# Side-chain swaps in a nanobody against cysteine dioxygenase

A phenylalanine on a strand of the target, a cysteine dioxygenase from a Nitrospinota bacterium, offered a broad aromatic face to the starting nanobody. All structures here were predicted, and each effect came from comparing computed interfaces rather than from measurement.

Target sequence: MYKKMDQFIKEVEILVKKAQDEFELTAKIAAFMNPILKNPFLLTKEQLLVKKNGFTLNRVHIATDESFSIGVGIWDVGQTTPIHDHGTWGVIGIYRGMEKEESFSNIGTRENGSMVKINPIGNRLAKPGDTFVCCTKDKDLHRVSCASDKPVIGIHVYGGDLAKIPRFKYDETSGEVTSFDTGWDFAKTFYKKQVY

Starting nanobody: QVQLQESGGGLVQAGGSLRLSCAASGSIISKYSATWYRQAPGKQREWVATMRGNGLILYASSVEGRFTLSRDNAKNTVYLQMNSLKPEDTAVYYCNLAGYARRYWGQGTQVTVSS

Predicted complex (target, then binder):
Amino acid sequence: MYKKMDQFIKEVEILVKKAQDEFELTAKIAAFMNPILKNPFLLTKEQLLVKKNGFTLNRVHIATDESFSIGVGIWDVGQTTPIHDHGTWGVIGIYRGMEKEESFSNIGTRENGSMVKINPIGNRLAKPGDTFVCCTKDKDLHRVSCASDKPVIGIHVYGGDLAKIPRFKYDETSGEVTSFDTGWDFAKTFYKKQVY
Amino acid sequence: QVQLQESGGGLVQAGGSLRLSCAASGSIISKYSATWYRQAPGKQREWVATMRGNGLILYASSVEGRFTLSRDNAKNTVYLQMNSLKPEDTAVYYCNLAGYARRYWGQGTQVTVSS
Repeated sequence: MYKKMDQFIKEVEILVKKAQDEFELTAKIAAFMNPILKNPFLLTKEQLLVKKNGFTLNRVHIATDESFSIGVGIWDVGQTTPIHDHGTWGVIGIYRGMEKEESFSNIGTRENGSMVKINPIGNRLAKPGDTFVCCTKDKDLHRVSCASDKPVIGIHVYGGDLAKIPRFKYDETSGEVTSFDTGWDFAKTFYKKQVY
Repeated sequence: QVQLQESGGGLVQAGGSLRLSCAASGSIISKYSATWYRQAPGKQREWVATMRGNGLILYASSVEGRFTLSRDNAKNTVYLQMNSLKPEDTAVYYCNLAGYARRYWGQGTQVTVSS
């Protein structure tokens, strides 16, 4: 039998409550995520709807104590995020399609500055079944794009309620930093289409 | 277990200044992202300013240039210096510390700006 999303949610609840450090927590979440990526019935039709413009992050779960949240990230063909941060840890599992992740470091940061220097530090191409830590306290900047000829679908687990965490986007050239407030998407938008 | 104590609120005339403090106990404040939020009567809680663990500090557009966020590691305290206060800055101000598994809130401190 396939592992269901509700079982995974309960596992993450236990892991977060017992966590002693971020690295161990995120590694364990990634490991527990592998079985759900094999489940062809994991997601509802509503969770697979995309909005007309920009990438989609559909809400799956917000822990009642807001210790973590889970969403479905969907990038249609040709979609790319800005370079952005999360203000928390995150674990991604690729369910369908392929994802390109470009990682960046922040150099020349000032404590009260709104502009920074950023450098590319690597990239990754992720395929269905791959799991990885996308963001940590030490590495939190990336740009994500669809790298397949069909939309990429990922399961995203973040610390906290991601919609309530102030997040920022970064201009690659100028270093300008502005708000990156995407919130959670939902299936009721008439402009959305179903993918897969 | 981390505990937060906000202080420094009060009544001030428009154009005045206040400095809010968020003192932490039970852990080192630099381990966390520190954020100030505010909530006015009848409104949703809104973000004011945040300091990331890497030292990045960002402000909401409504307060940028008037408010300054800082940290004193020796006193384990985060400060919000609020200058050129306006009546629309009237709210309860909350300090939040966010770690990987836990988020902590203070009880809030009232700021009232009279015209």

Numbering runs sequentially along each chain rather than following an antibody scheme. The phenylalanine, target Phe168, met the binder's framework Trp47 and CDR2 residues Thr50, Arg52 and Leu58. Arg52 also formed a salt bridge with target Asp85. In CDR3, Tyr100 lay along target Ala19 to Glu22, and Arg103 rested against target Gly160 and Ile165.

Each variant was made from the best design so far, called the parent.

## L58T

Relative to the parent, L58T seemed to disfavor complex formation in the prediction. In CDR2, Leu58 had touched target Phe168 and Val177. Threonine kept only Phe168, and binder Thr50 lost its contact with that ring. A short, polar side chain probably suited this hydrophobic patch poorly.

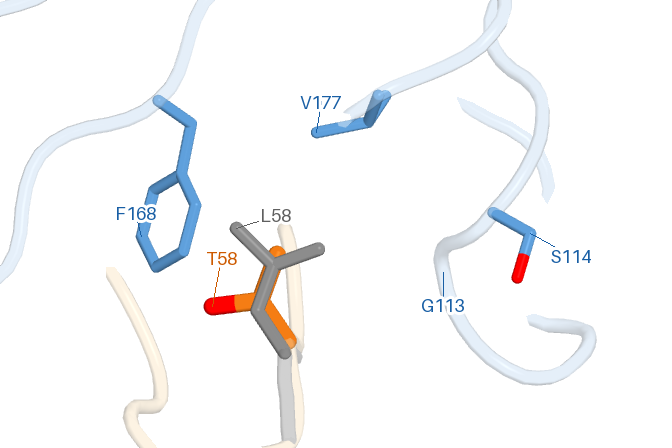
L58T beside Phe168 and Val177, with the old side chain in gray, the new one in orange and target residues in blue. Here and below, any dashes link polar atoms that lie close in one sampled model; the text goes by what most predictions agree on, which may be fewer bonds.

## G55I/Y100L

The G55I/Y100L variant was predicted to bind less strongly than the parent. Tyr100 had hydrogen-bonded to the backbone of target Gln20 and Asp21. Leucine, with no hydroxyl, lost those bonds, although its own backbone still bonded to target Trp89. Position 55 in CDR2 only grazed the target before and after. Binder Thr50 and Leu56 also lost contact with target Phe168 and Tyr170, respectively. The paired swaps could not be judged separately.

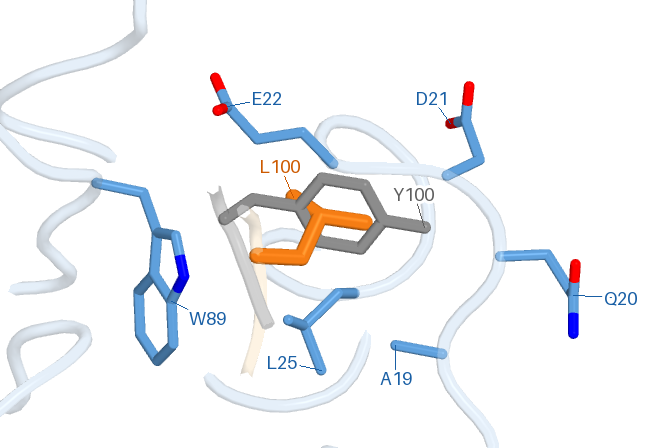
Y100L with target Ala19 to Glu22, Leu25 and Trp89.

## Y100R

Introducing Y100R lowered predicted binding. Arginine formed a salt bridge with target Glu22 and kept the Trp89 bond, but gave up the backbone bonds to Gln20 and Asp21. It also lay against target Lys137, which binder Lys31 now approached. The new charge pair apparently did not compensate for the lost bonds and the clustered positive charges.

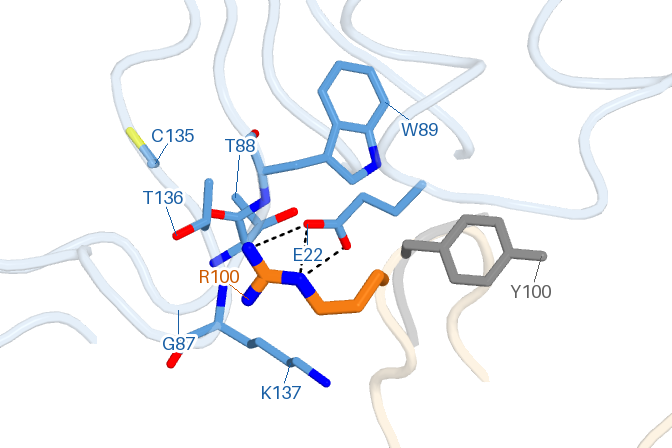
Y100R with target Glu22, Trp89 and Lys137.

## R103S

With R103S, the computed interface came out worse than the parent's. Serine made no lasting contact where Arg103 had reached target Gly160 and Ile165. The nanobody also shifted, and its Leu56 left target Tyr170. Arginine had no salt bridge here, so its value may have lain in its long reach.

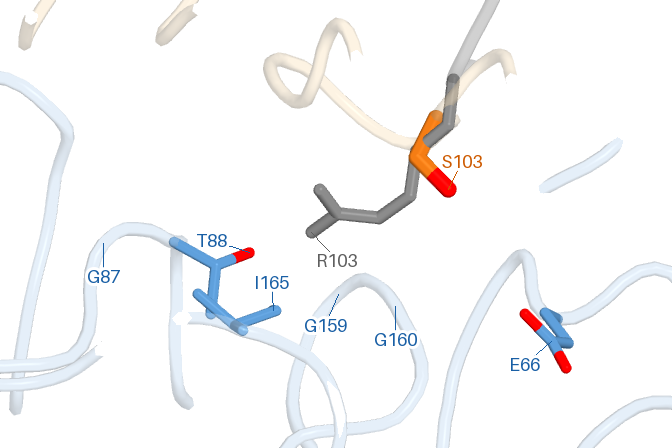
R103S near target Gly160 and Ile165.

## L58V/A101S

Against the target, the L58V/A101S form was predicted to perform better than the parent, and it became the new parent. Val58 kept target Phe168 but gave up Val177, which binder Leu56 picked up as the nanobody shifted. In CDR3, Ser101 brushed target Glu22, where alanine had brushed Val16 and Ser67. Binder Tyr100 gained contact with target Gly87 and Thr88 while losing its bond to Gln20.

Valine resembles threonine in shape and likewise lacked the Val177 contact, so its nonpolar character may explain the different outcome. The accompanying A101S swap could equally have been responsible.

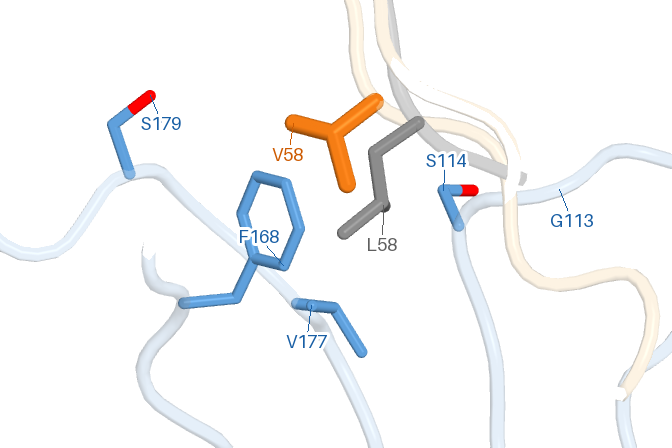
L58V with target Phe168, Val177 and Ser179.

## R52G/V58I

Relative to the parent, R52G/V58I seemed to disfavor the modelled complex severely. No reliable placement of the nanobody emerged, so new contacts could not be read. Arg52 had paired with target Asp85, hydrogen-bonded to the Pro166 backbone and leaned on Phe168, and glycine has no side chain for any of these jobs. That loss was the likelier cause, since isoleucine was a modest change beside Phe168, but neither swap was tested alone.

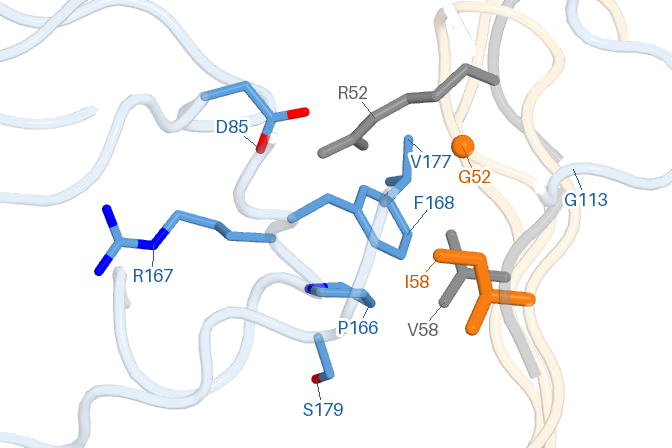
R52G/V58I with target Asp85, Pro166 and Phe168.

## S33D

The S33D variant was predicted to bind more strongly than the parent and was carried forward. In CDR1, Ser33 had made no consistent target contact, and aspartate only skimmed target Gly87. Binder Tyr100 even lost its contact and hydrogen bond with target Asp140. The gain belonged to this single swap, but the contacts did not explain it.

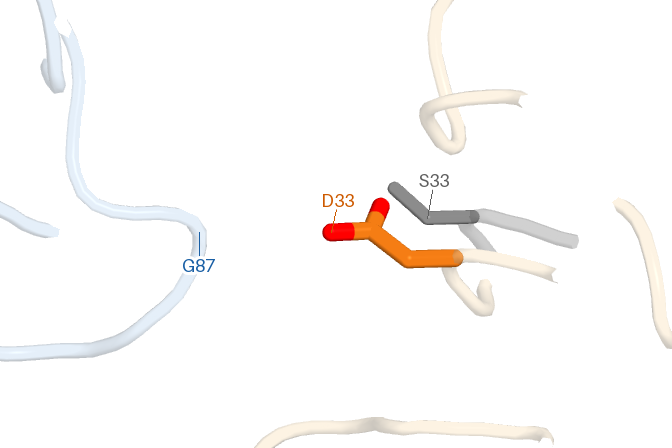
S33D beside target Gly87.

## N54S

Introducing N54S left predicted binding about the same, and the parent was kept. Asn54 in CDR2 had only grazed target Asn106 and Thr109, and the shorter serine held no lasting contact. There was apparently little to lose at this edge of the interface.

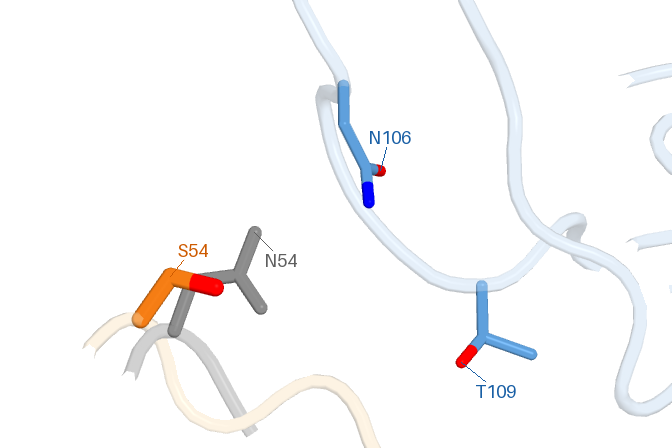
N54S near target Asn106 and Thr109.

## I28T/A98F

With I28T/A98F, the computed interface ranked below the parent's. Position 28 in CDR1 stayed clear of the target with either side chain. In CDR3, Phe98 reached target Thr88, Gly160 and Ile165, which alanine had not, while binder Arg103 lost Ile165. The ring may have displaced a useful neighbor, although an indirect effect of I28T remained possible.

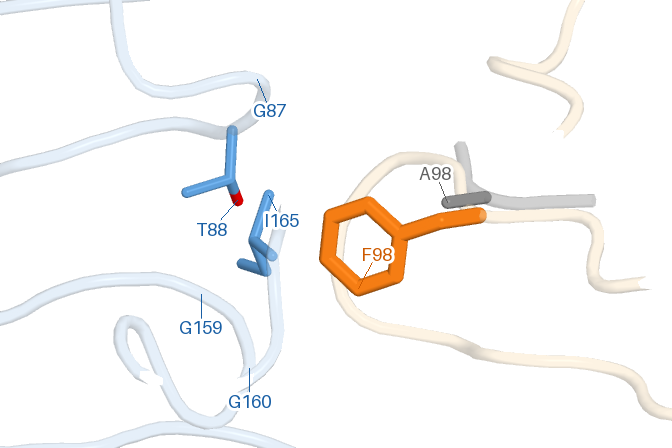
A98F with target Thr88, Gly160 and Ile165.

## T35Y/Y100K

Against the target, the T35Y/Y100K form was predicted to perform worse than the parent. Position 35 in CDR1 touched target Pro166 as either threonine or tyrosine. Lys100 merely brushed target Glu22, Trp89 and Lys137, losing the hydrogen bonds to Asp21 and Trp89. Binder Arg102 and Arg103 gained bonds to the target backbone, evidently not enough to compensate. The flexible lysine probably replaced the ring poorly, though T35Y may have contributed.

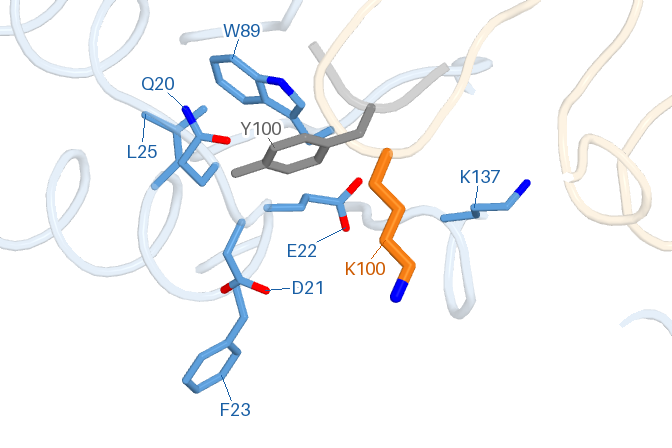
Y100K with target Asp21, Glu22, Trp89 and Lys137.

## D33Y/T50S

Relative to the parent, D33Y/T50S seemed to disfavor complex formation in the model. Where aspartate had skimmed target Gly87, Tyr33 lay against Gly87, Thr88 and Lys137 and hydrogen-bonded to Asp140 and the Thr136 backbone. Binder Ser50 still touched target Phe168, as threonine had. These richer contacts did not explain the decline. Losing the favorable aspartate, or threonine's methyl group beside the ring, may have mattered more.

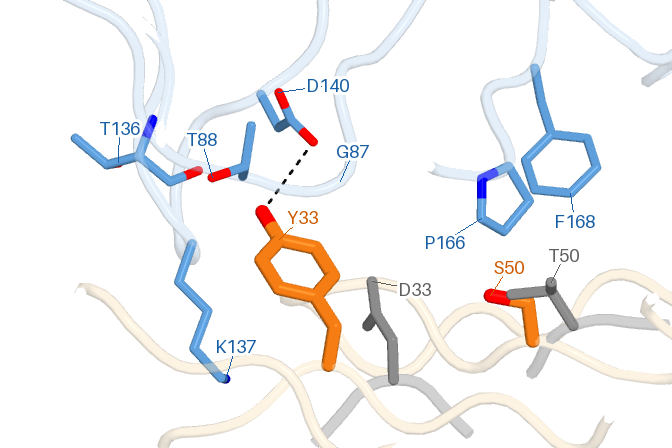
D33Y/T50S with target Gly87, Thr88, Thr136, Lys137, Asp140 and Phe168.

## Y100L

The Y100L variant was predicted to bind less strongly than the parent. Leucine touched target Ala19 and Glu22 and kept the backbone bond to Trp89, but lost both the contact and the hydrogen bond with Asp21. Made alone this time, the swap suggested that hydrophobic bulk could not replace tyrosine's ring and hydroxyl.

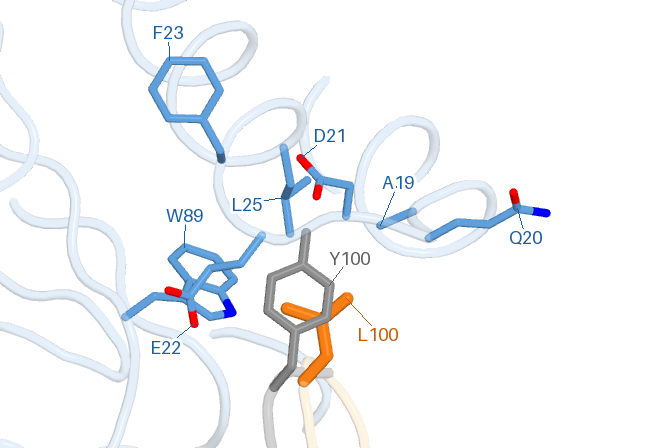
Y100L with target Ala19, Asp21, Glu22 and Trp89.

## R52Q/V58F

Introducing R52Q/V58F sharply lowered predicted binding, and the model could not settle on a trustworthy complex. Glutamine can donate hydrogen bonds but lacks the charge to pair with target Asp85, and Phe58 may have crowded target Phe168. Both variants lacking Arg52 fared very poorly, which pointed to that residue, although both had also enlarged position 58.

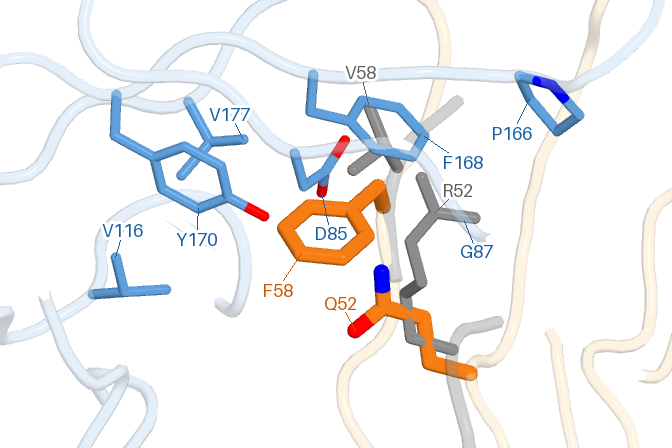
R52Q/V58F with target Asp85, Pro166, Phe168 and Val177.

## N54R

With N54R, the computed interface was about equivalent to the parent's, and the swap was not retained. Asparagine had grazed target Asn106 and Thr109, whereas arginine reached Asp138, forming a salt bridge and a hydrogen bond to its backbone. An exposed charge pair often yields little, because both partners give up water and mobility. That would fit the similar outcomes of serine, asparagine and arginine here.

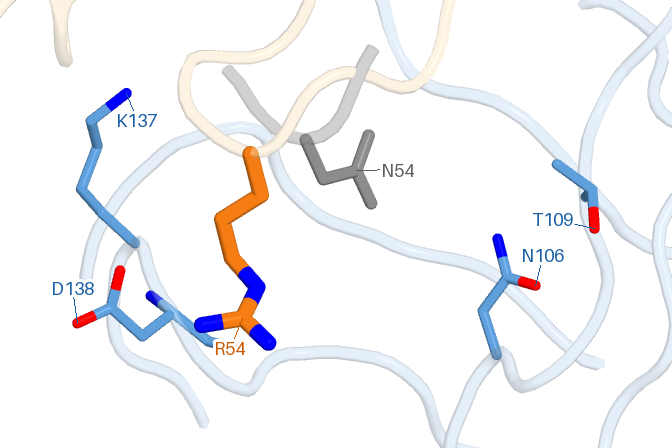
N54R with target Asn106, Thr109 and Asp138.

## G55D/Y100I

Against the target, the G55D/Y100I form was predicted to perform worse than the parent. Asp55 lost glycine's faint contacts with target Thr109 and Gly113. Ile100 touched target Asp21 and kept the Trp89 bond, but lost the Glu22 contact and the bond to the Asp21 backbone. This matched the other tyrosine replacements, although removing a glycine could also have strained CDR2.

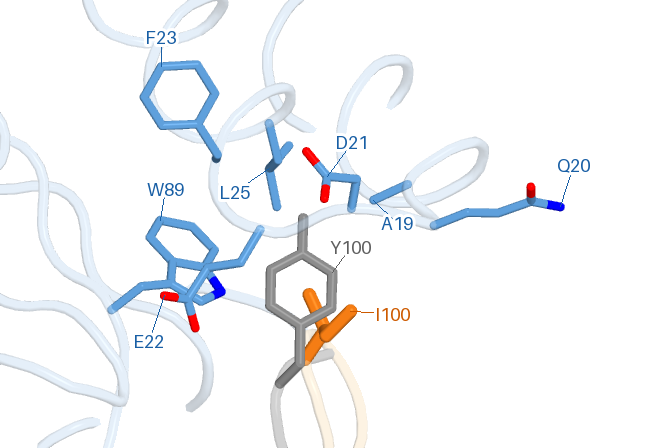
Y100I with target Asp21, Glu22 and Trp89.

## R103G

Relative to the parent, R103G seemed to disfavor the predicted complex. Glycine lost arginine's contact with target Ile165, and a new salt bridge between binder Lys31 and target Asp138 did not make up the difference. As with serine, the residue was probably too small to reach its partner.

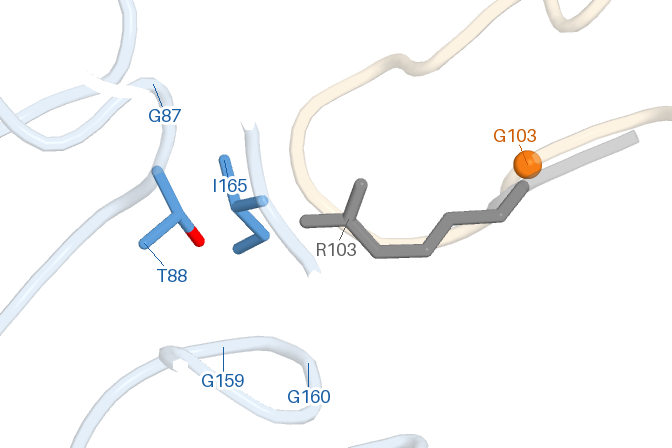
R103G near target Gly160 and Ile165.

## The final design

The best design carried S33D/L58V/A101S. It ranked far above the starting nanobody, and its interface was predicted with confidence.

Final sequence: QVQLQESGGGLVQAGGSLRLSCAASGSIISKYDATWYRQAPGKQREWVATMRGNGLIVYASSVEGRFTLSRDNAKNTVYLQMNSLKPEDTAVYYCNLAGYSRRYWGQGTQVTVSS

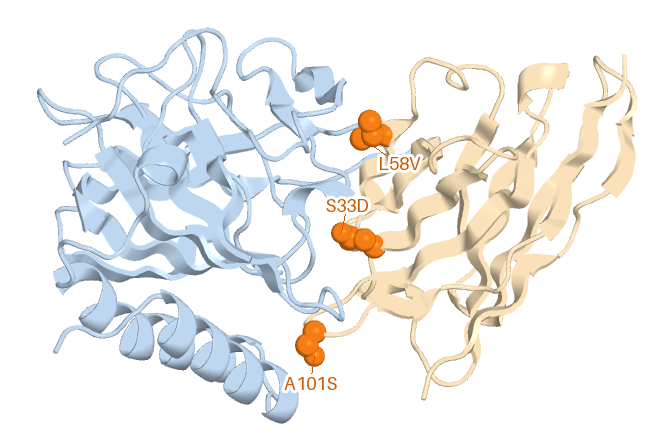
The final complex, with the target in pale blue, the binder in pale orange and the side chains that differ from the start as orange spheres.

## What this target wants from a binder

The predictions favored covering target Pro166 and Phe168 with binder Thr35, Trp47, Thr50 and a compact, nonpolar Val58. Beside them, Arg52 supplied a long, positive side chain that reached target Asp85 and the Pro166 backbone. Binder Tyr37 bonded to the target Lys164 backbone, Leu56 met Thr109 and Tyr170, and Ile57 met Gly113, though these three were never varied.

In CDR3, the models preferred tyrosine at 100, lying along target Asp21 and Glu22 with a hydrogen bond to the Asp21 backbone, and a long residue at 103 to reach Ile165. They also favored Asp33, for unclear reasons, and Ser101 in combination with Val58. Position 54 tolerated both small and large polar side chains.

The predictions argued against aliphatic or basic replacements for Tyr100, shortening Arg103, placing threonine at 58 and, most strongly, replacing Arg52 while enlarging position 58. Variants with new aromatic rings at 33, 35 or 98 also ranked lower, although each carried a second swap.